Reading the interface of a minibinder for a bacterial nucleotidyltransferase domain protein

The starting design is a 70-residue minibinder that rests its fourth and fifth helices on a mostly helical face of the target, a bacterial polymerase beta nucleotidyltransferase domain-containing protein. All complexes described here are computer models, and their binding outcomes are predictions rather than measurements.

Target sequence: MMPDKELIEKILSVMDNYPEIHIVILFGSAARNRLRPDSDIDIAVAGSRMFSSDQKYDMLLSLSEVLARDVDIVDLQAVAGPILQQALCEGLIIKKTSPPILAELIKKMWYNQADMMPYTRRILKARCKRFIHG

Starting binder sequence: PEITKEKIRKLSKSEKDRFIDLIIANEEAASGFLNILKKAKKSSTYEEILLKFADKSPEKALAILRQLQQ

The two are predicted to dock like this:
């Protein structure tokens, strides 16, 4: 079952005030159409780089006011693989105005899944081996 | 439907691009690639193809990833 069309339209009306945001994903209970009246709404966002705490807080307040609910905002440029994977693979993408940014996020998710990033993985392994082997 | 690990590694750059274009355009080819990915022990085996795929069609690449997660 799909999320409420009015909910999506309200989210997008707020996101129009943030042109630097190119990807918006509704995930969690809202994406699974199991949003309880008192549940937080999980929204993932992405621009070309990480958002500041001030930008994230401003978006949080604007969304919470329009939706009349608590909102949890996740910056996909700032999160680890499990949350990124959850948003991309289980979420509903409601805004995608930059194919290059979506491609970047998909590649980031692939790099986090096992051995897709040989260079990054080799650096991490080398640092761990120095600490372990002493 | 015998795209093997060794055949993919031997593809030239232009052959890889045509392979990706085929996957994007043809559902049978996409299903064949999905089956290869499901059987792969390491996703890094197909790293160059997957990176190019995401760049050419992130939406189709994501659709395949969603099916891999099922």
């Amino acid at each position: 079952m799909m999320p409420d069309k009015e909910l999506i339209e309200k989210i997008l009306s707020v996101m129009d005030n943030y042109p630097e945001i190119h990807i918006v994903i509704l995930f969690g209970s809202a994406a699974r159409n199991r949003l309880r009246p008192d549940s937080d709404i999980d929204i993932a966002v992405a621009g070309s780089r990480m958002f500041s705490s001030d930008q994230k807080y401003d978006m949080l307040l604007s969304l919470s006011e329009v939706l009349a609910r608590d909102v949890d905002i996740v910056d996909l440029q700032a999160v680890a693989g499990p949350i990124l994977q959850q948003a991309l693979c289980e979420g509903l993408i409601i805004k995608k105005t930059s194919p290059p940014i979506l491609a970047e996020l998909i590649k980031k998710m692939w790099y986090n899944q096992a051995d897709m990033m040989p260079y990054t993985r080799r650096i991490l392994k080398a640092r761990c081996k120095r600490f372990i082997h002493g | 439907p015998e795209i093997t690990k060794e055949k993919i590694r031997k593809l030239s750059k232009s052959e890889k691009d045509r392979f990706i274009d085929l996957i994007i355009a043809n559902e049978e080819a996409a299903s064949g690639f999905l089956n290869i990915l499901k059987k792969a022990k390491k996703s890094s085996t197909y790293e160059e193809i997957l990176l190019k795929f995401a760049d050419k069609s992130p939406e189709k690449a994501l659709a395949i990833l969603r099916q891999l997660q099922q």

Below, residues numbered 70 or lower belong to the binder, and all higher numbers belong to the target. On binder helix 4, S43 touches target M116, while L50, L51 and A54 cover the patch formed by K107, W110 and Y111. D55 forms a salt bridge with K107. On helix 5, P58 sits against P99, L102 and A103, E59 pairs with K96, L62 meets L88 and I106, and L65 lies on W110. R66 hydrogen bonds to the backbone of L88 and G91, Q69 hydrogen bonds to Q85, and both rest on C89.

Each new design is made from, and compared with, the best so far, called the working design.

What does E47Q do on helix 4? It is expected to leave affinity about the same. Glutamate only grazes target Y111 and P118, and glutamine still grazes Y111, so the negative charge seems to contribute little here. The starting design remains the working design.

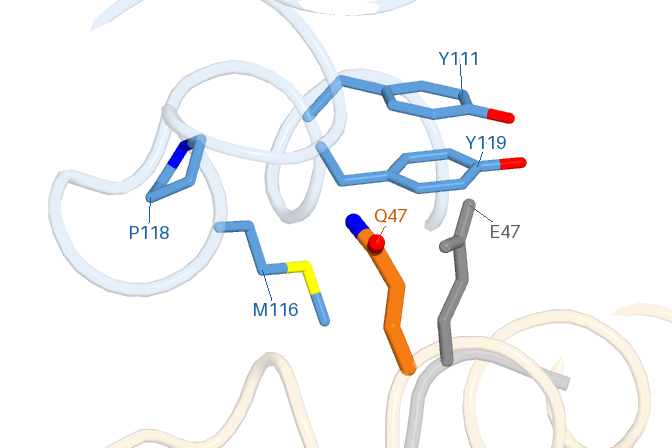
E47Q is shown near target Y111 and P118, with the old side chain gray, the new one orange and target residues blue. The close-ups each come from a single predicted structure, whose polar contacts are dashed; the discussion ignores those that don't recur across predictions.

How do E59K and R66K fare on helix 5? Together they are expected to reduce affinity sharply, and they are not kept. No reliable pose emerges, so only the old contacts offer clues. E59K puts a positive charge where glutamate paired with target K96. R66K preserves charge but removes the guanidinium group, which can donate hydrogen bonds to several backbone carbonyls at once. Either could be responsible.

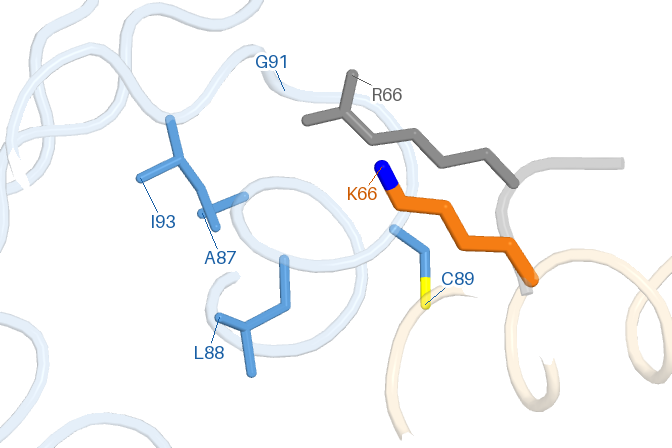
R66K is shown with target L88, C89 and G91.

What follows from L50V, on helix 4? This mutation is expected to enhance affinity, and it enters the working design. Valine lies against target W110, as leucine did, while S43 gains contact with that ring and A54 loses it. The shorter hydrophobic side chain may let the helix settle differently around the tryptophan.

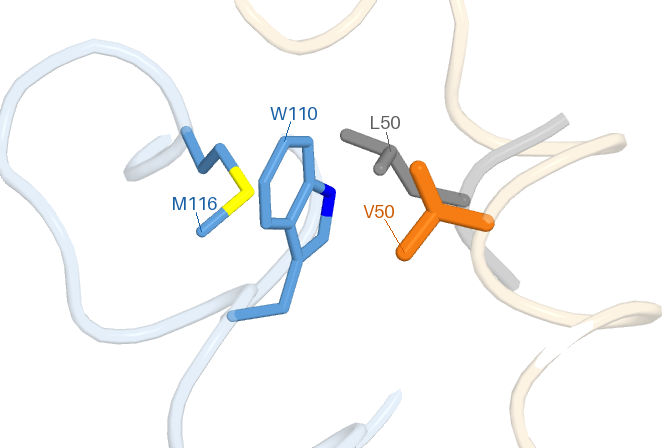
L50V is shown beside target W110 and M116.

What happens with K13E on helix 2 and K42D in the loop before helix 4? Predicted affinity hardly moves, and neither is adopted here. Position 13 has no lasting contact with the target in either form. K42 only brushes target D115, and aspartate loses that touch. Both charge reversals seem too peripheral to matter.

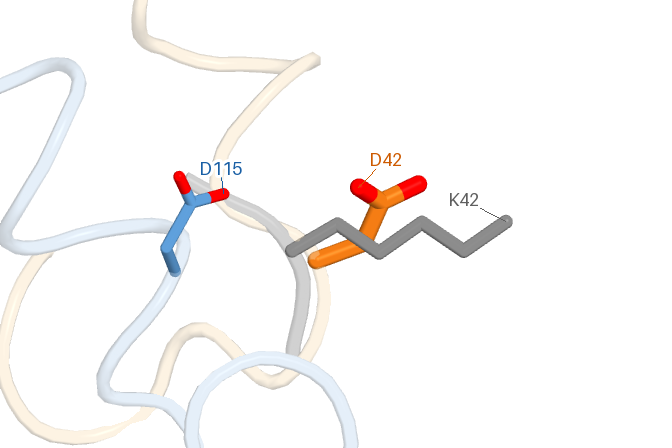
K42D is shown near target D115.

And K42D by itself? Affinity is expected to stay much as it was, and so the working design stands. The faint contact with target D115 again disappears, suggesting that these opposite charges were not an important pair.

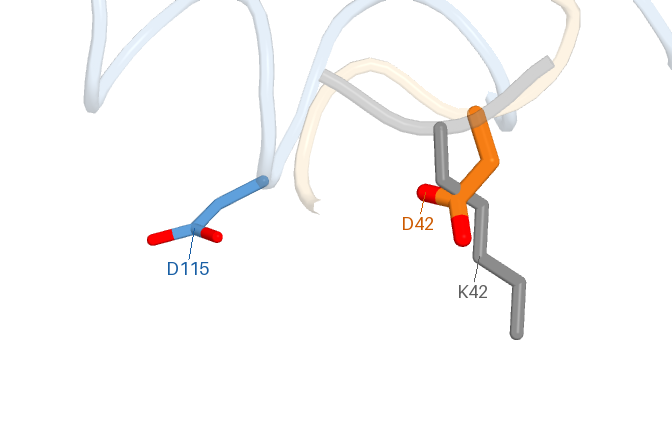
The single mutation K42D is shown with target D115.

What comes of Y46M on helix 4 with L65V on helix 5? The pair is expected to reduce affinity greatly and is discarded. Neither residue at 46 steadily touches the target. V65 still meets M109 and W110, as leucine does in the working design, but S43 loses W110. Valine may fill its space less well, or tyrosine may support the binder's fold; the contacts do not settle it.

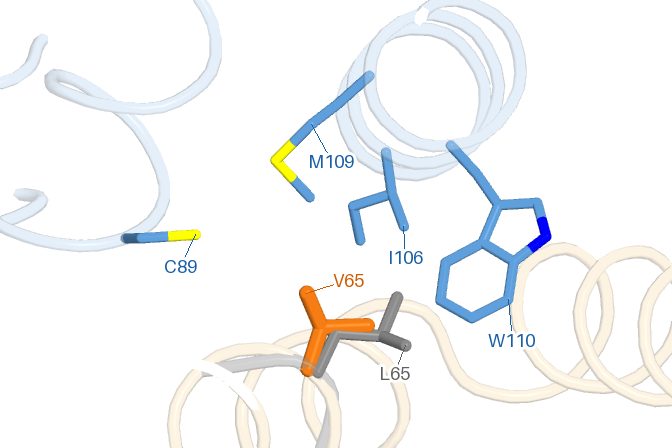
L65V is shown with target I106, M109 and W110.

How does a design carrying K13E, K42D, S43I and Q69N compare? It is expected to enhance affinity, and all four mutations join the working design. S43 had come to touch target W110 and M116 and to hydrogen bond with D115. Isoleucine gives up that bonding and lies against W110 and Q113, offering the ring more nonpolar surface. The shorter N69 keeps glutamine's hydrogen bond to Q85 and its contact with C89. Since K13E and K42D made little difference earlier, the gain probably comes from S43I, Q69N or both.

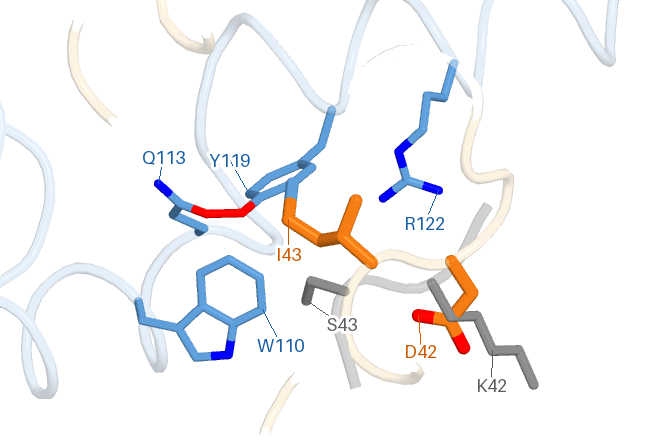
S43I and K42D are shown with target W110 and Q113, the old binder overlaid on the new pose.

What is the effect of R66N and L68F on helix 5? A large reduction in affinity is expected, so the working design is unchanged. Asparagine still touches target C89 but lacks arginine's hydrogen bonds to the L88 and G91 backbone, probably because it is too short. F68 skims Q113, where leucine had no steady contact, and N69 loses its bond to Q85. The missing backbone bonds are a plausible cause, though not an isolated one.

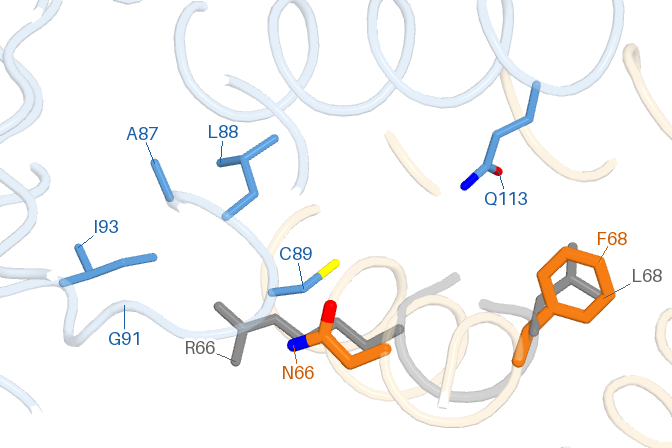
R66N and L68F are shown with target L88, C89, G91 and Q113.

What about K38Y on helix 3, A40Q and K41W in the following loop, and R66F? This set is expected to reduce affinity severely and is dropped. Its placement on the target is uncertain. Of the original residues, only R66 had steady target contacts, and phenylalanine's side chain cannot replace its hydrogen bonds. The other mutations could also disturb the binder's shape.

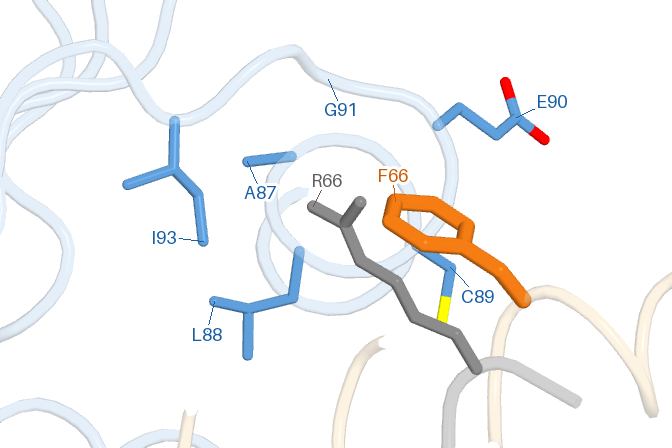
R66F is shown with target L88, C89 and G91.

Where do A40Q and E47A lead? Affinity is expected to fall steeply, and both are left behind. Position 40 stays clear of the target. E47 now rests on target W110, which alanine scarcely reaches; the binder shifts, and I43 picks up T120. Position 47 may need enough side chain to support the ring, although A40Q could share the blame.

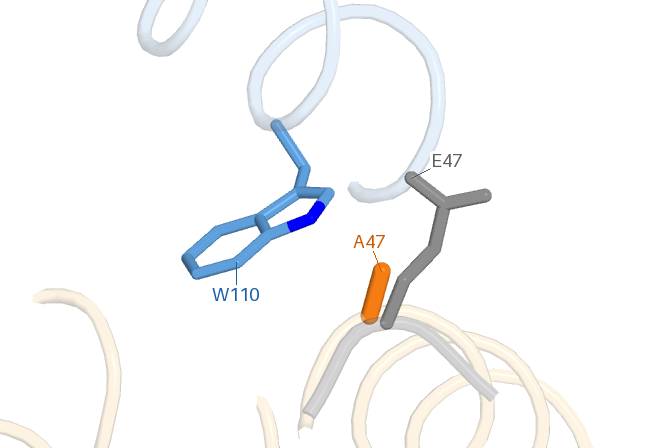
E47A is shown beside target W110, the old binder overlaid on the new pose.

How do I43E and L51K perform on helix 4? They are expected to reduce affinity and are not retained. E43 keeps target W110 but trades Q113 for A114 and M117. K51 keeps K107 and loses Y111. Although L37 and L68 gain contact with W110, the design puts charges on largely nonpolar surface, including a lysine beside the target's own K107, which may explain the loss.

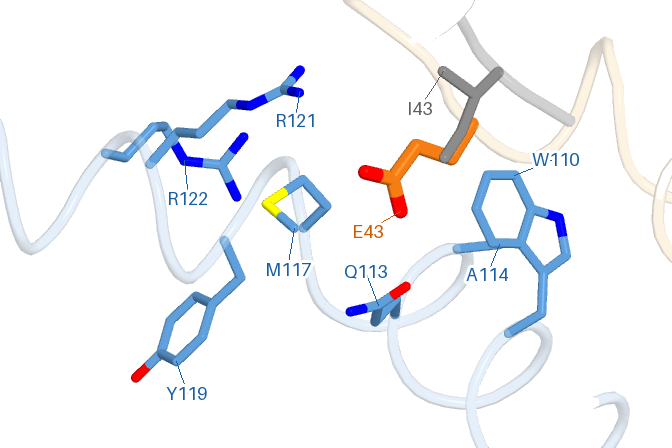
I43E is shown with target W110, Q113, A114 and M117.

What results from I43D, E47A, V50M and L65M? The combination is expected to reduce affinity substantially, and the working design stays. D43 loses isoleucine's contacts with target W110 and Q113, and A47 hardly reaches W110. The methionines preserve their predecessors' partners, W110 for position 50 and both M109 and W110 for 65. Thinner coverage of the tryptophan is a likely cost, but no single mutation can be blamed.

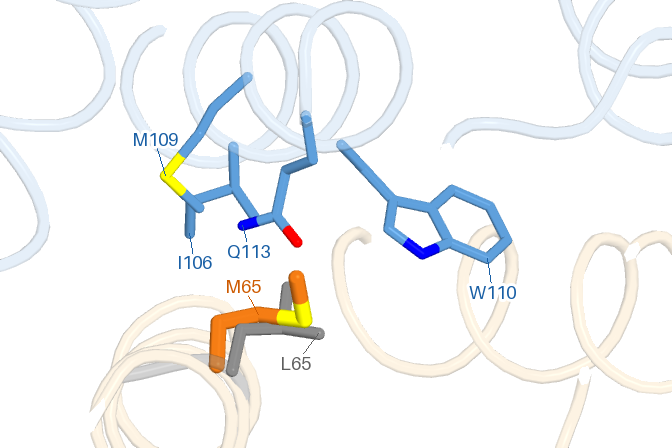
L65M is shown with target M109 and W110, the old binder overlaid on the new pose.

What do E47T and L68F bring? They are expected to enhance affinity, and both pass into the working design. Where glutamate simply lay against target W110, threonine also hydrogen bonds to it and touches Y111. Its hydroxyl and methyl groups seem suited to aromatic neighbors that also carry polar atoms. F68 only skims Q113, and N69 again loses its bond to Q85. The contacts point toward E47T, though it is not tested alone.

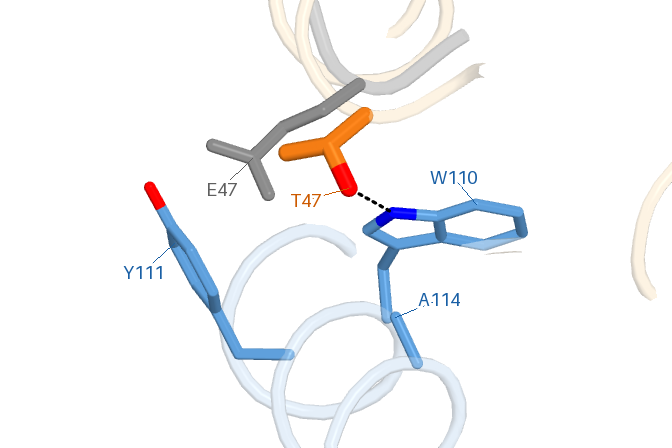
E47T is shown with target W110, Y111 and A114.

How does T47E behave alongside L65Y? Expected affinity drops markedly, and the pair is set aside. Glutamate keeps target Y111 but loses both the packing and the hydrogen bond with W110. Tyrosine keeps M109 and W110, adds C89 and hydrogen bonds to Q113. Those additions evidently do not compensate for the loss of threonine, or the larger ring itself fits poorly.

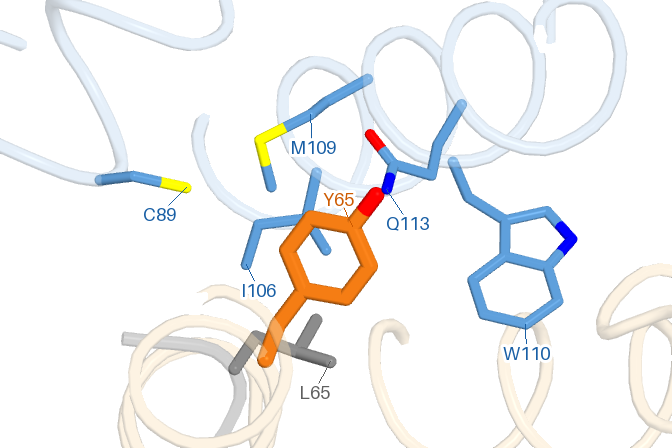
L65Y is shown with target C89, M109, W110 and Q113.

What does L65V do alone? It is expected to reduce affinity, so leucine stays. Valine still touches target M109 and W110, but the binder shifts. I43 loses W110 and Q113, and T47 loses Y111, while Y46, A54 and A61 find new contacts. Leucine's length and shape may set the spacing that keeps helix 4 seated, which would also fit the earlier designs that replaced it.

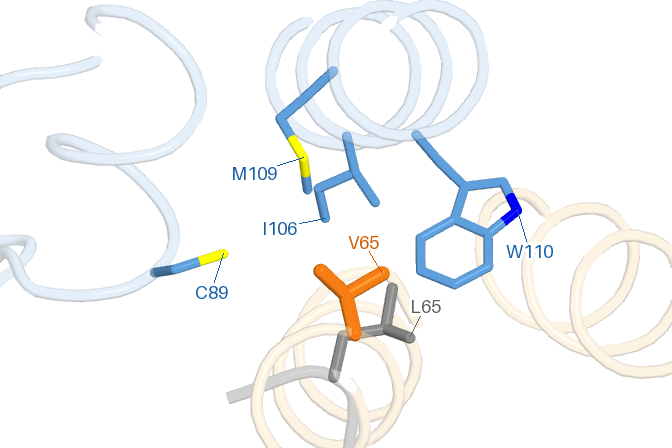
The single mutation L65V is shown with target I106, M109 and W110.

What happens under Y46F, L51Y, A54P and R66M? The expected reduction in affinity is large, and none is carried forward. No dependable pose is found. Y46 had only brushed target W110, but L51 lay on K107 and Y111, and A54 on I106. Proline may distort helix 4, tyrosine may crowd position 51, and methionine cannot supply arginine's hydrogen bonds.

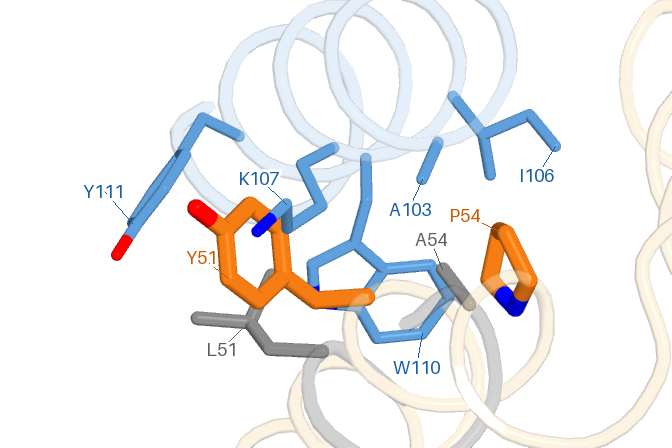
A54P and L51Y are shown with target I106, K107 and Y111, the variant overlaid on the earlier pose.

How do I43V, S44D, L51K and R66A turn out? These are expected to reduce affinity heavily and are passed over. V43 keeps target W110 and A114 but swaps Q113 for M117, and position 44 barely reaches A114 in either form. K51 keeps leucine's partners and adds a hydrogen bond to Y111. A66 touches C89 but loses the backbone bonds. Elsewhere, L65 loses M109, N69 loses C89, and D55 approaches the like-charged E104. A loosened helix 5 could account for much of the decline.

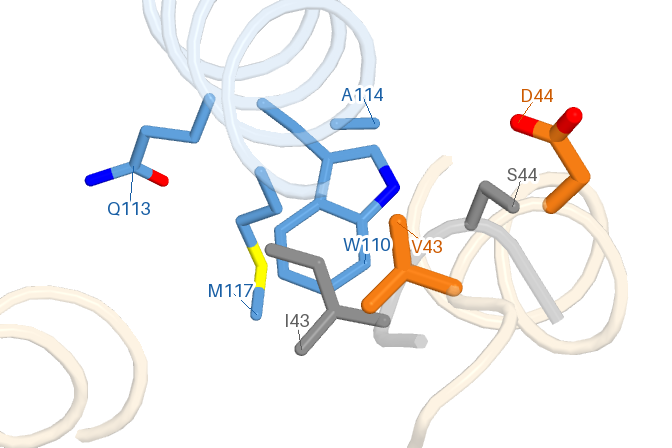
I43V and S44D are shown with target W110, Q113, A114 and M117.

What is the outcome of L51R, A54M, P58A and R66P? Affinity is expected to be far lower, and the working design holds. The model cannot place this binder with confidence. Arginine would bring positive charge near target K107, methionine would add bulk by I106, and alanine would remove the ring that met P99, L102 and A103. Proline at 66 removes the hydrogen-bonding side chain and may kink helix 5. These effects cannot be separated.

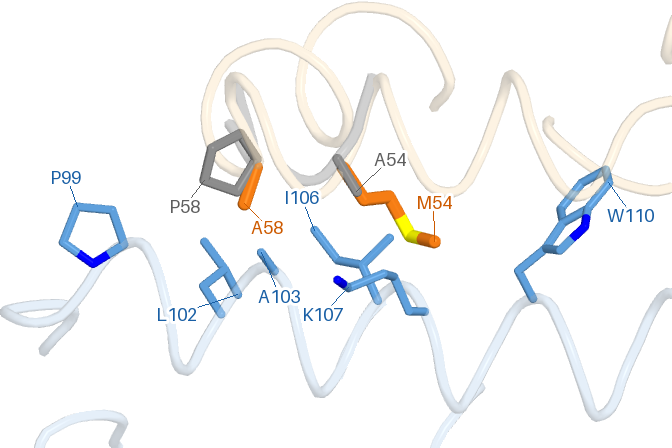
A54M and P58A are shown with target P99, L102, A103 and I106, the variant overlaid on the earlier pose.

The best design overall carries K13E, K42D, S43I, E47T, L50V, L68F and Q69N. It is expected to enhance affinity greatly over the start, and its interface is modeled with confidence.

Final binder sequence: PEITKEKIRKLSESEKDRFIDLIIANEEAASGFLNILKKAKDISTYTEIVLKFADKSPEKALAILRQFNQ

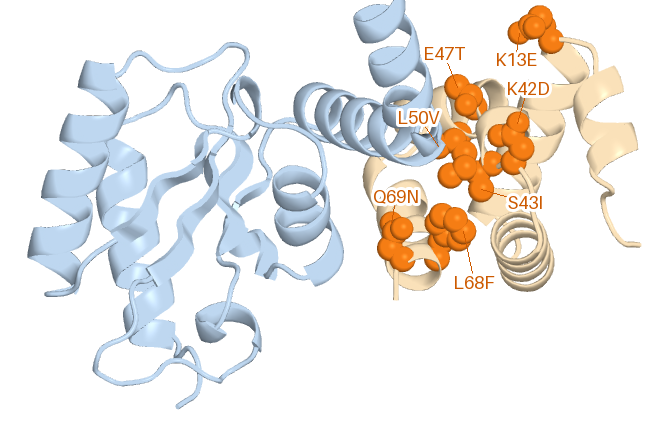
The final complex is shown with the target pale blue, the binder pale orange and side chains that differ from the start as orange spheres.

The predictions favor a close, mostly nonpolar fit around target W110: isoleucine at binder position 43, threonine at 47 with its hydrogen bond to the ring, compact valine at 50 and leucine at 65. Nearby, the favored design keeps L51 on K107 and Y111, a small A54 on I106, and D55 paired with K107. Along helix 5, P58 and L62 cover hydrophobic surface, R66 bonds to the L88 and G91 backbone, and N69 rests on C89, finally bonding to Q113. Charge at 13 and 42 appears to matter little.

The predictions disfavor shortening L65 to valine. They also argue against replacing R66, placing charges at 43 or 51, trimming 47 to alanine and introducing proline within the binding helices, though these lessons rest on designs with several mutations at once.